A binder for tetratricopeptide repeat protein 30, from Bilateria, faces a mixed surface: mostly helical, edged by loops, with aliphatic side chains and tyrosines lying beside charged groups. The chemical problem is to cover the nonpolar parts without crowding them or stranding a polar group. Here a 69-residue minibinder is altered one replacement at a time, and each candidate is compared with the running best. All structures and effects on binding are computed rather than measured.

Target sequence: MTAIKDGEYTATIYKLIKDGQYVEAIHILNSQLQKHTKSRAALSLLGYCYYHIQDFTNSAECYEQLTQLHPEVEEYKVYYAQSLYKAGAYPEATKASFVLDNPSSHIKVRRVPSAALKI

Starting binder: MSEELRENYLSPTIEKFFMLRMGGLSVSEAARRAIEELGRLARELAGNPKAVAQIERERRIFEEAIREE

Modelled complex:
Amino acid sequence: MTAIKDGEYTATIYKLIKDGQYVEAIHILNSQLQKHTKSRAALSLLGYCYYHIQDFTNSAECYEQLTQLHPEVEEYKVYYAQSLYKAGAYPEATKASFVLDNPSSHIKVRRVPSAALKI
Amino acid sequence: MSEELRENYLSPTIEKFFMLRMGGLSVSEAARRAIEELGRLARELAGNPKAVAQIERERRIFEEAIREE
């Protein structure tokens, strides 16, 4: 594992993810979490990287922790449910969908138009 | 809040950038939003030279992302 200077960690992770080098980013993010076990940014990006390499079980674990640590961030609940669904854990995914602030939104087909919400 | 600001290894604005990208915003739009957040943080942390220096380095990351797109 390559040592990263203070202040260069963000740039390194940004470039790895931008270039699709998710496995390398995962190694660094796991190392970051050993030092900063509750880091929101590290855990969120770790789940992001797992999702993109189709490791949906580990992605779901990351977003599950995030929903517990930051229950005010609705996106983490959505990503948790989506990761469970992609992992084939359908009963768990259905239950996770009902926990969202809008119970009728367990029908995820309504999400696409709201992605155009204000910048 | 203070935990995200204490983590000089990984900035909360990079997380915001990638979450916005996941939500469908273009690289340029997500980068502009990250730069806006950095501006807000710079005003909040103006008395902390280490934080200001980190904010300036991150601003360059997102400015370059805009130019490359």

The first candidate is L10->N, at a binder loop leucine that nestles among the target's Y9, I13, A41 and A42. When L10->N is applied, contact with the target should weaken greatly. The model cannot place this variant reliably. The pocket is largely nonpolar, and a buried amide would probably give up water without finding adequate partners.

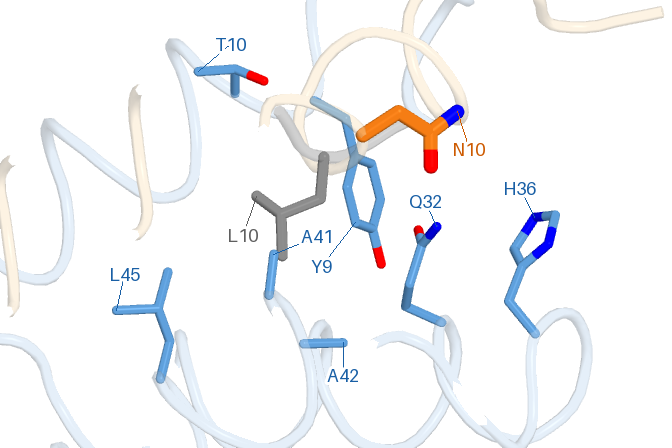
L10->N laid onto the earlier pose near target Y9, A41 and A42, with the old side chain gray, the new one orange and target residues blue. In every panel, a dashed line is a polar contact in that particular model; the discussion ignores those that don't recur across predictions.

In the binder's second helix, I14->T replaces an isoleucine touching target T10, I13, Y14 and L45. Judged against the running best, the variant's predicted hold is neither firmer nor looser, and it is set aside. Threonine still reaches target Y14 and L45, while binder E15 gains contact with target L45 and binder F18 with target K18. A smaller branched side chain apparently suffices.

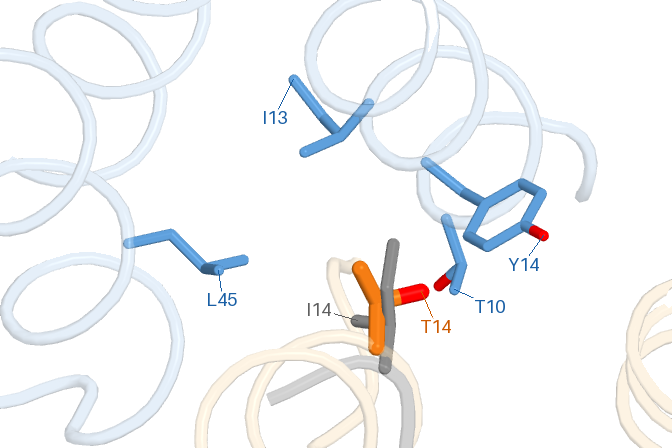
I14->T beside target T10, I13, Y14 and L45.

The replacement E7->H alters a glutamate in the binder's first helix that rests against target H36. It is predicted to be affinity-neutral and is not kept. The histidine finds no lasting partner, although binder M22 now touches target L117. The original contact probably contributes little.

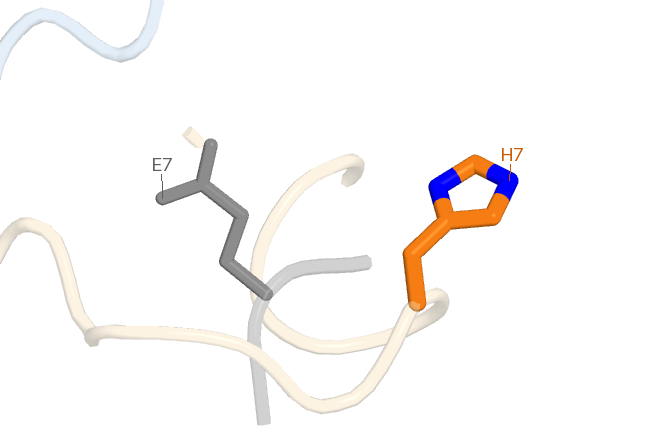
E7->H, with the old binder laid onto the new pose and no target residue near enough to draw.

With I14->W, a broad indole takes the binder isoleucine's place against target T10, I13, Y14 and L45. Predicted binding is greatly diminished, and no dependable arrangement of the complex emerges. Since threonine is tolerated, the likely limit is space: this position can shrink somewhat but cannot hold so large a ring.

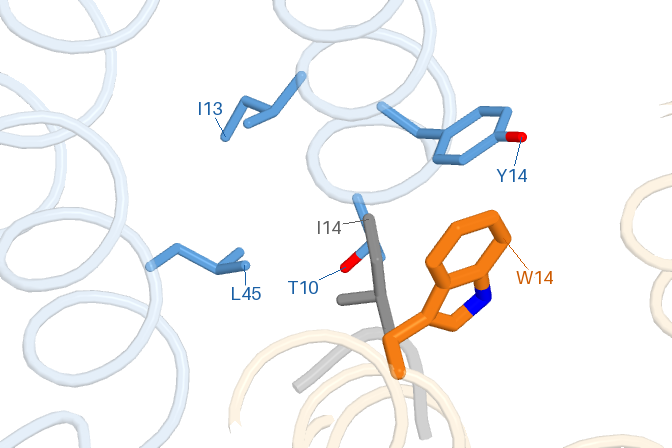
I14->W among target T10, I13, Y14 and L45.

The candidate E7->T puts a short polar residue where the binder's glutamate meets target H36. With it, the binder is expected to bind as before, so the running best stands. Threonine makes no persistent contact, and binder I14 slips away from target I13 and L45. Like histidine, it suggests that E7 is dispensable.

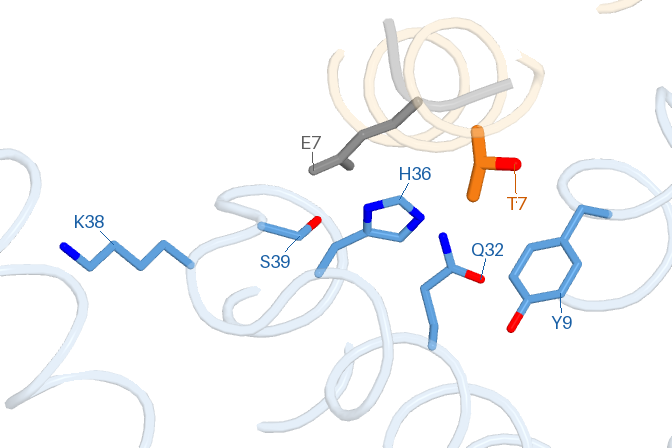
E7->T near target Y9, Q32 and H36.

Next, E15->L replaces a glutamate in the binder's second helix that forms a salt bridge with target R40, hydrogen-bonds to S44 and Y76, and touches A41. Relative to the running best, this makes a poorer predicted binder, whose placement is uncertain. Leucine can neither pair with a charge nor accept hydrogen bonds, which probably explains the loss.

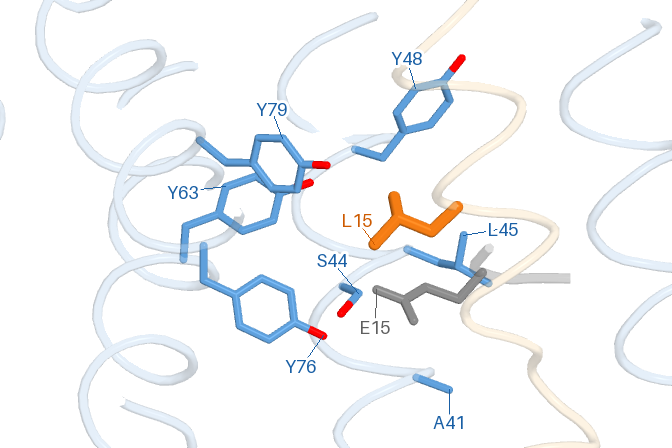
E15->L near target A41, S44 and Y76.

Farther along that helix, M22->P changes a methionine lying against target Y48 and Y79. When it is applied, contact with the target should weaken. The model settles on no trustworthy complex. Proline lacks both methionine's reach and a backbone NH, so lost packing and a disturbed helix are each plausible causes.

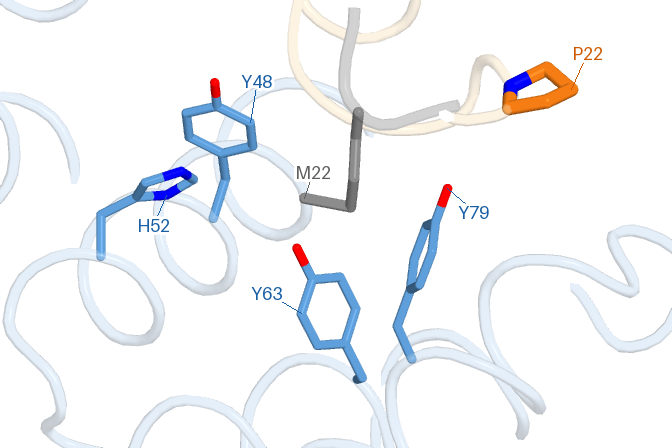
M22->P laid onto the earlier pose near target Y48 and Y79.

The replacement F17->Y adds a hydroxyl to a ring in the binder's second helix that touches target Y14. The variant's predicted hold is firmer, and it becomes the running best. Tyrosine keeps the same partner, while binder L10 loses target Y9, binder I14 loses target L45, and the salt bridge from binder E68 to target K18 lapses. These contacts do not explain the gain.

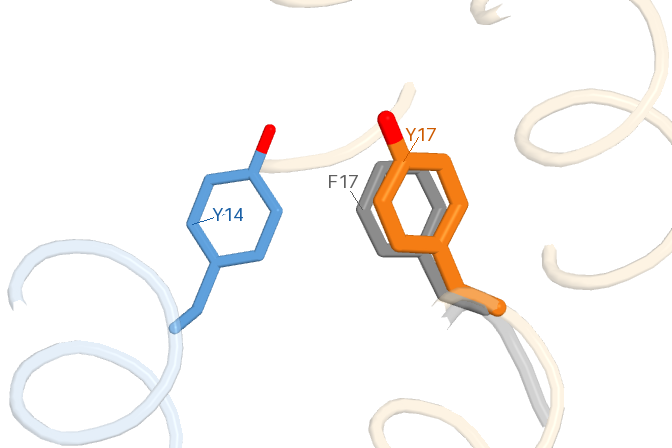
F17->Y beside target Y14.

Next door, F18->L replaces a binder ring set against target Y14, I17, L45 and Y48. It is predicted to be strongly affinity-enhancing and is carried forward with Y17. Leucine retains only target L45 and Y48, and binder Y17 leaves target Y14. However, binder N8 now touches target D6 and hydrogen-bonds to the G7 backbone, and binder L10's backbone bonds to target Q32. The smaller side chain may let the whole binder seat better.

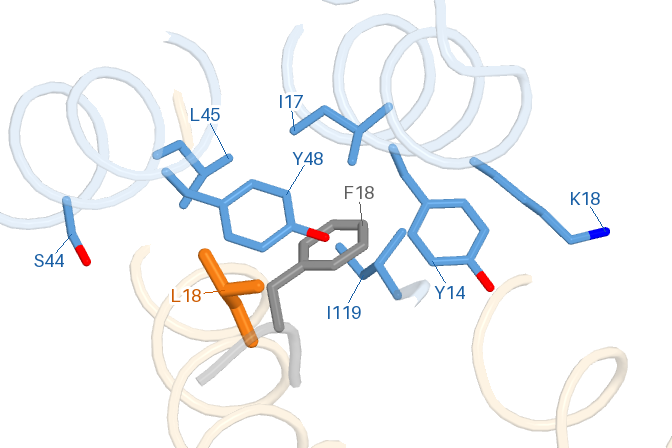
F18->L among target Y14, I17, L45 and Y48.

The candidate E15->S shortens the binder glutamate that pairs with target R40, hydrogen-bonds to S44 and Y76, and now touches both A41 and L45. Predicted binding is sharply diminished, with no reliable docking. Serine is polar but short and uncharged, so polarity alone seems unable to replace the carboxylate.

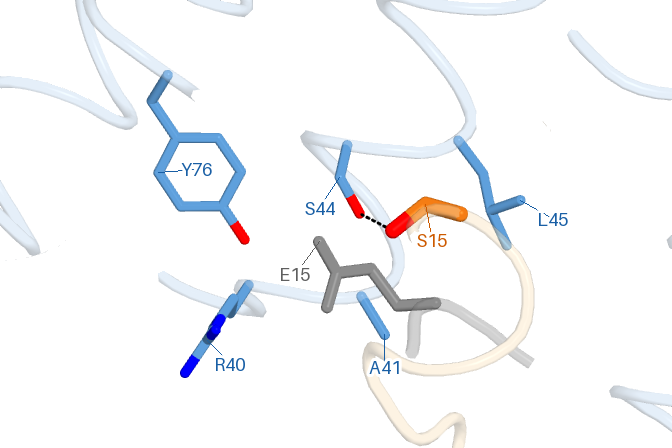
E15->S near target R40, S44 and Y76.

In the binder's loop, Y9->L replaces a tyrosine touching target Q32 and H36. The binder is expected to bind as before, and the change is not retained. Leucine keeps target H36. Binder L10 regains target Y9, but the hydrogen bonds to target G7 and Q32 disappear. An aromatic ring appears unnecessary here.

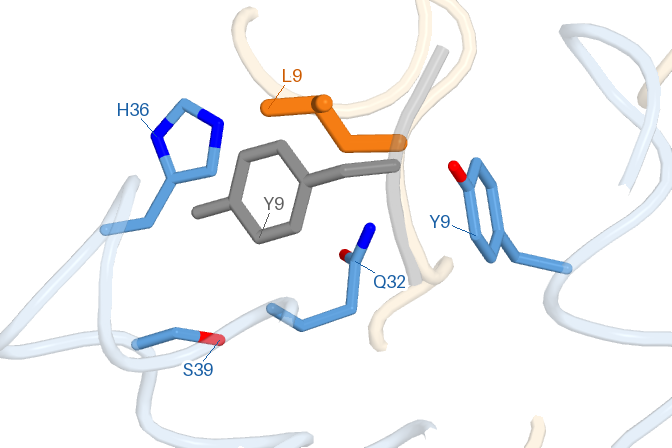
Y9->L beside target Q32 and H36.

The replacement N8->G removes a binder loop side chain from a residue that contacts target D6 and G7 and hydrogen-bonds to the latter's backbone. This makes a better predicted binder and becomes the running best. Glycine bonds to target G7 backbone to backbone, and binder L10 regains target Y9 while losing its bond to Q32. Glycine's conformational freedom probably helps the two loops meet.

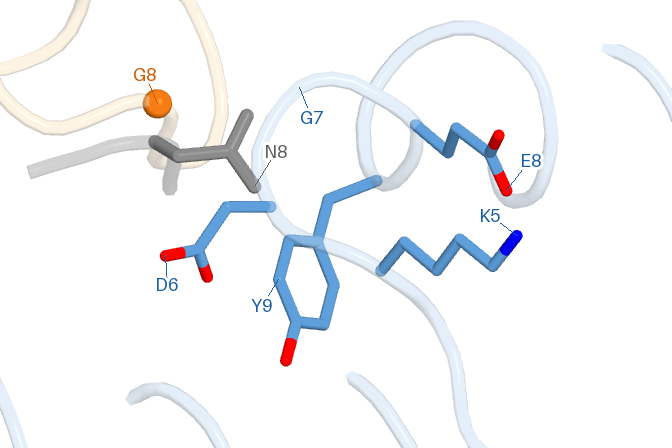
N8->G beside target D6, G7 and E8.

In the binder's second helix, R21->Y replaces an arginine that now hydrogen-bonds to the backbone of target K118. When it is applied, contact with the target should weaken. Tyrosine merely leans on K118. Binder Y17, which in the running best touches target I119 and bonds to its backbone, loses both interactions and returns to target Y14. Arginine's long, flexible donor probably helps secure this end of the target chain.

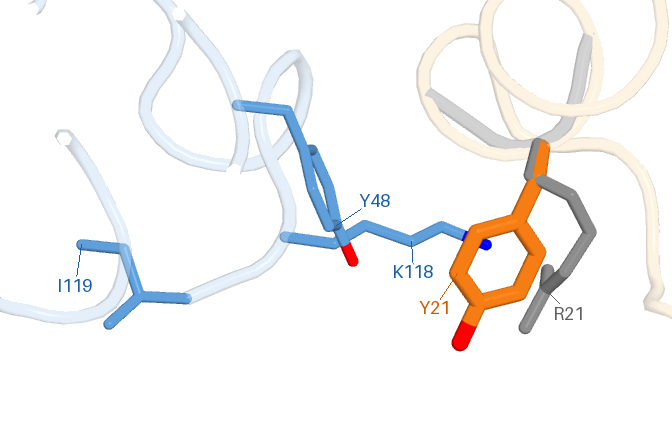
R21->Y near target Y48, K118 and I119.

The candidate R21->E reverses the charge of the binder residue bonded to target K118's backbone. Its predicted hold is far looser, and the model finds no convincing placement. A carboxylate cannot donate a hydrogen bond to a backbone carbonyl and may be repelled by it, which would fit a larger penalty than tyrosine's.

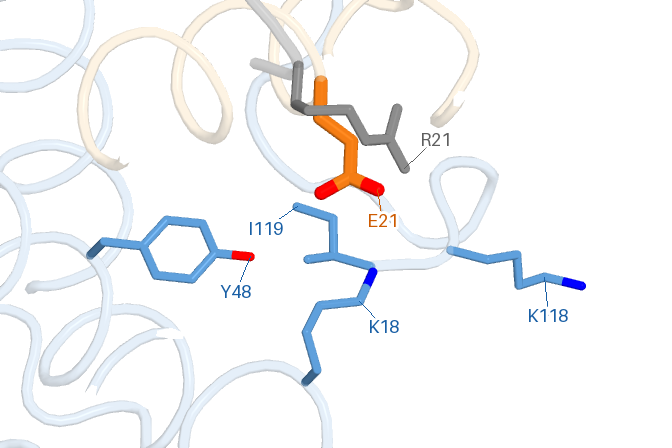
R21->E near target K18, K118 and I119.

With E15->Y, a phenol replaces the binder carboxylate linked to target R40, S44 and Y76. The replacement is predicted to be strongly affinity-reducing. Tyrosine lies against target S44, L45 and Y76 but forms neither the salt bridge nor the hydrogen bonds. Bulk seems a poor substitute for that network.

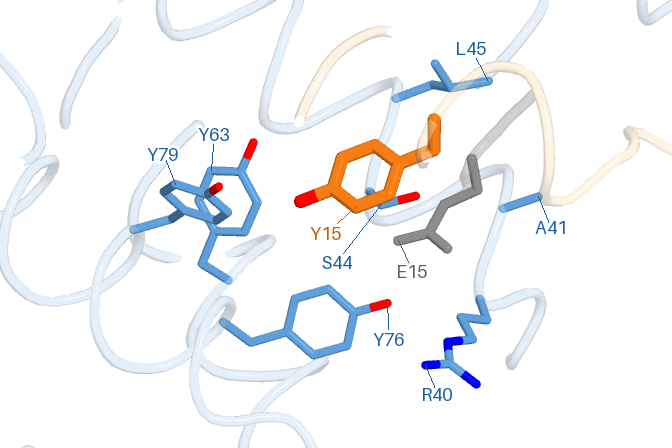
E15->Y among target R40, S44, L45 and Y76.

In the binder's fourth helix, E58->A trims a glutamate that touches target T10 and hydrogen-bonds to it. Predicted binding is greatly diminished. Alanine has no stable partner, and losses spread: binder L10 leaves target Y9, binder I14 leaves target L45, and binder Y17 loses its bond to target I119. The glutamate may therefore help position the entire binder.

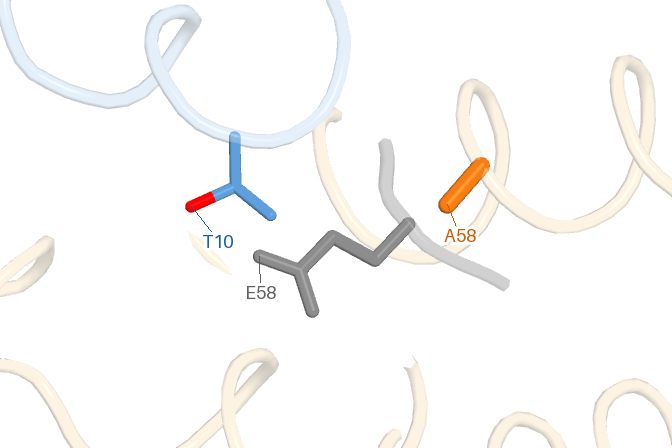
E58->A beside target T10.

The replacement E15->L now returns on a background containing G8, Y17 and L18, where the binder's glutamate still engages target R40, A41, S44 and Y76. The variant is expected to bind far more loosely. Leucine touches target R40 and A41 without any polar bonding, and binder L10 loses target T10 and L45. Every substitute tried here points to a need for the carboxylate.

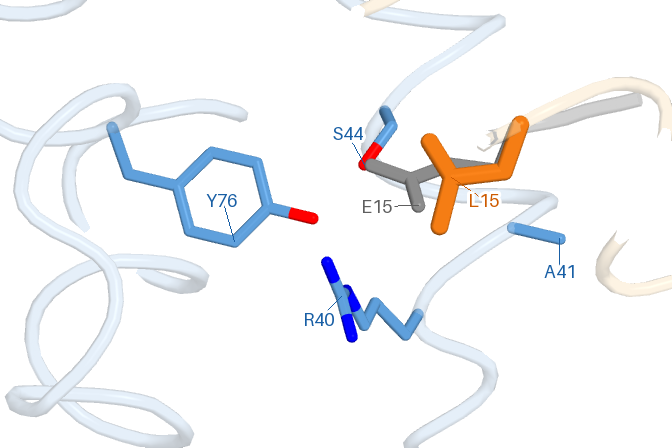
E15->L among target R40, A41, S44 and Y76.

Near the binder's C-terminus, E68->N neutralizes a fourth-helix glutamate that again forms a salt bridge with target K18. This makes an equivalent predicted binder and is not adopted. Asparagine makes no sustained contact. Unlike the ion pair at binder E15, this one is probably exposed enough that water compensates for its loss.

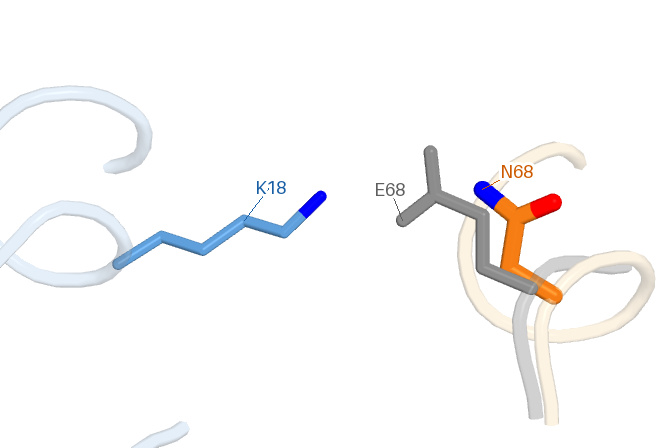
E68->N beside target K18.

The candidate L18->R introduces a charge where the binder's leucine meets target L45, Y48 and I119. When it is applied, contact with the target should weaken greatly. No credible complex is obtained. Arginine is long and costly to bury, and the comparison with phenylalanine also suggests that this patch prefers a compact hydrophobe.

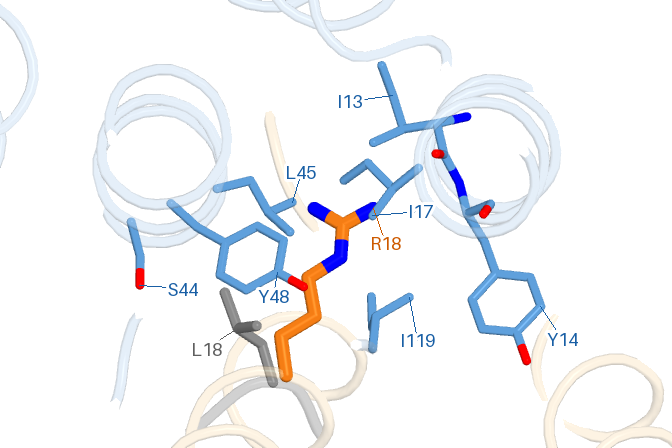
L18->R laid onto the earlier pose near target L45, Y48 and I119.

The best design overall combines F17->Y, F18->L and N8->G. Its predicted binding is far better than the starting binder's, and its interface is modelled with confidence.

Final binder: MSEELREGYLSPTIEKYLMLRMGGLSVSEAARRAIEELGRLARELAGNPKAVAQIERERRIFEEAIREE

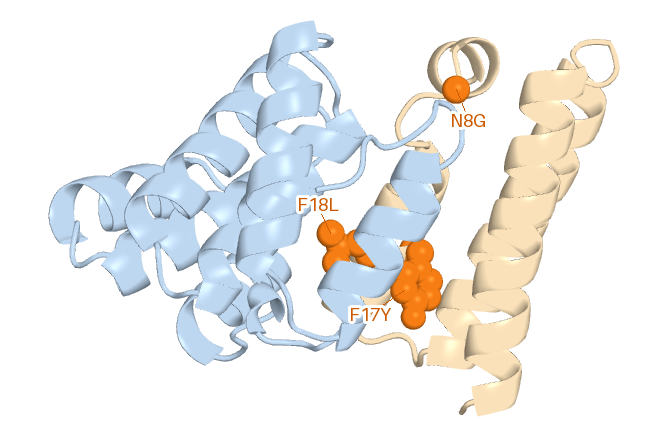
The final complex, with the target pale blue, the binder pale orange and the side chains that differ from the start as orange spheres.

For this target, the predictions favor nonpolar side chains of moderate size, held in register by specific polar bonds. Binder L10 fills the pocket around target I13, A41 and A42, and binder L18 covers target L45, Y48 and I119. Binder position 14 accepts isoleucine or threonine, while binder M22 lies against target Y48 and Y79. The favored polar anchors are binder E15 for target R40, S44 and Y76, binder E58 for target T10, and binder R21 for the backbone of target K118. Glycine is preferred at binder position 8, beside target G7, and tyrosine at 17, which in the final model bonds to target I119's backbone. Binder positions 7, 9 and 68 tolerate the replacements tried. The predictions argue against stripping the anchors of their bonding groups, putting an amide at binder position 10 or a charge at 18, crowding 14 or 18 with a large ring, and placing proline at 22.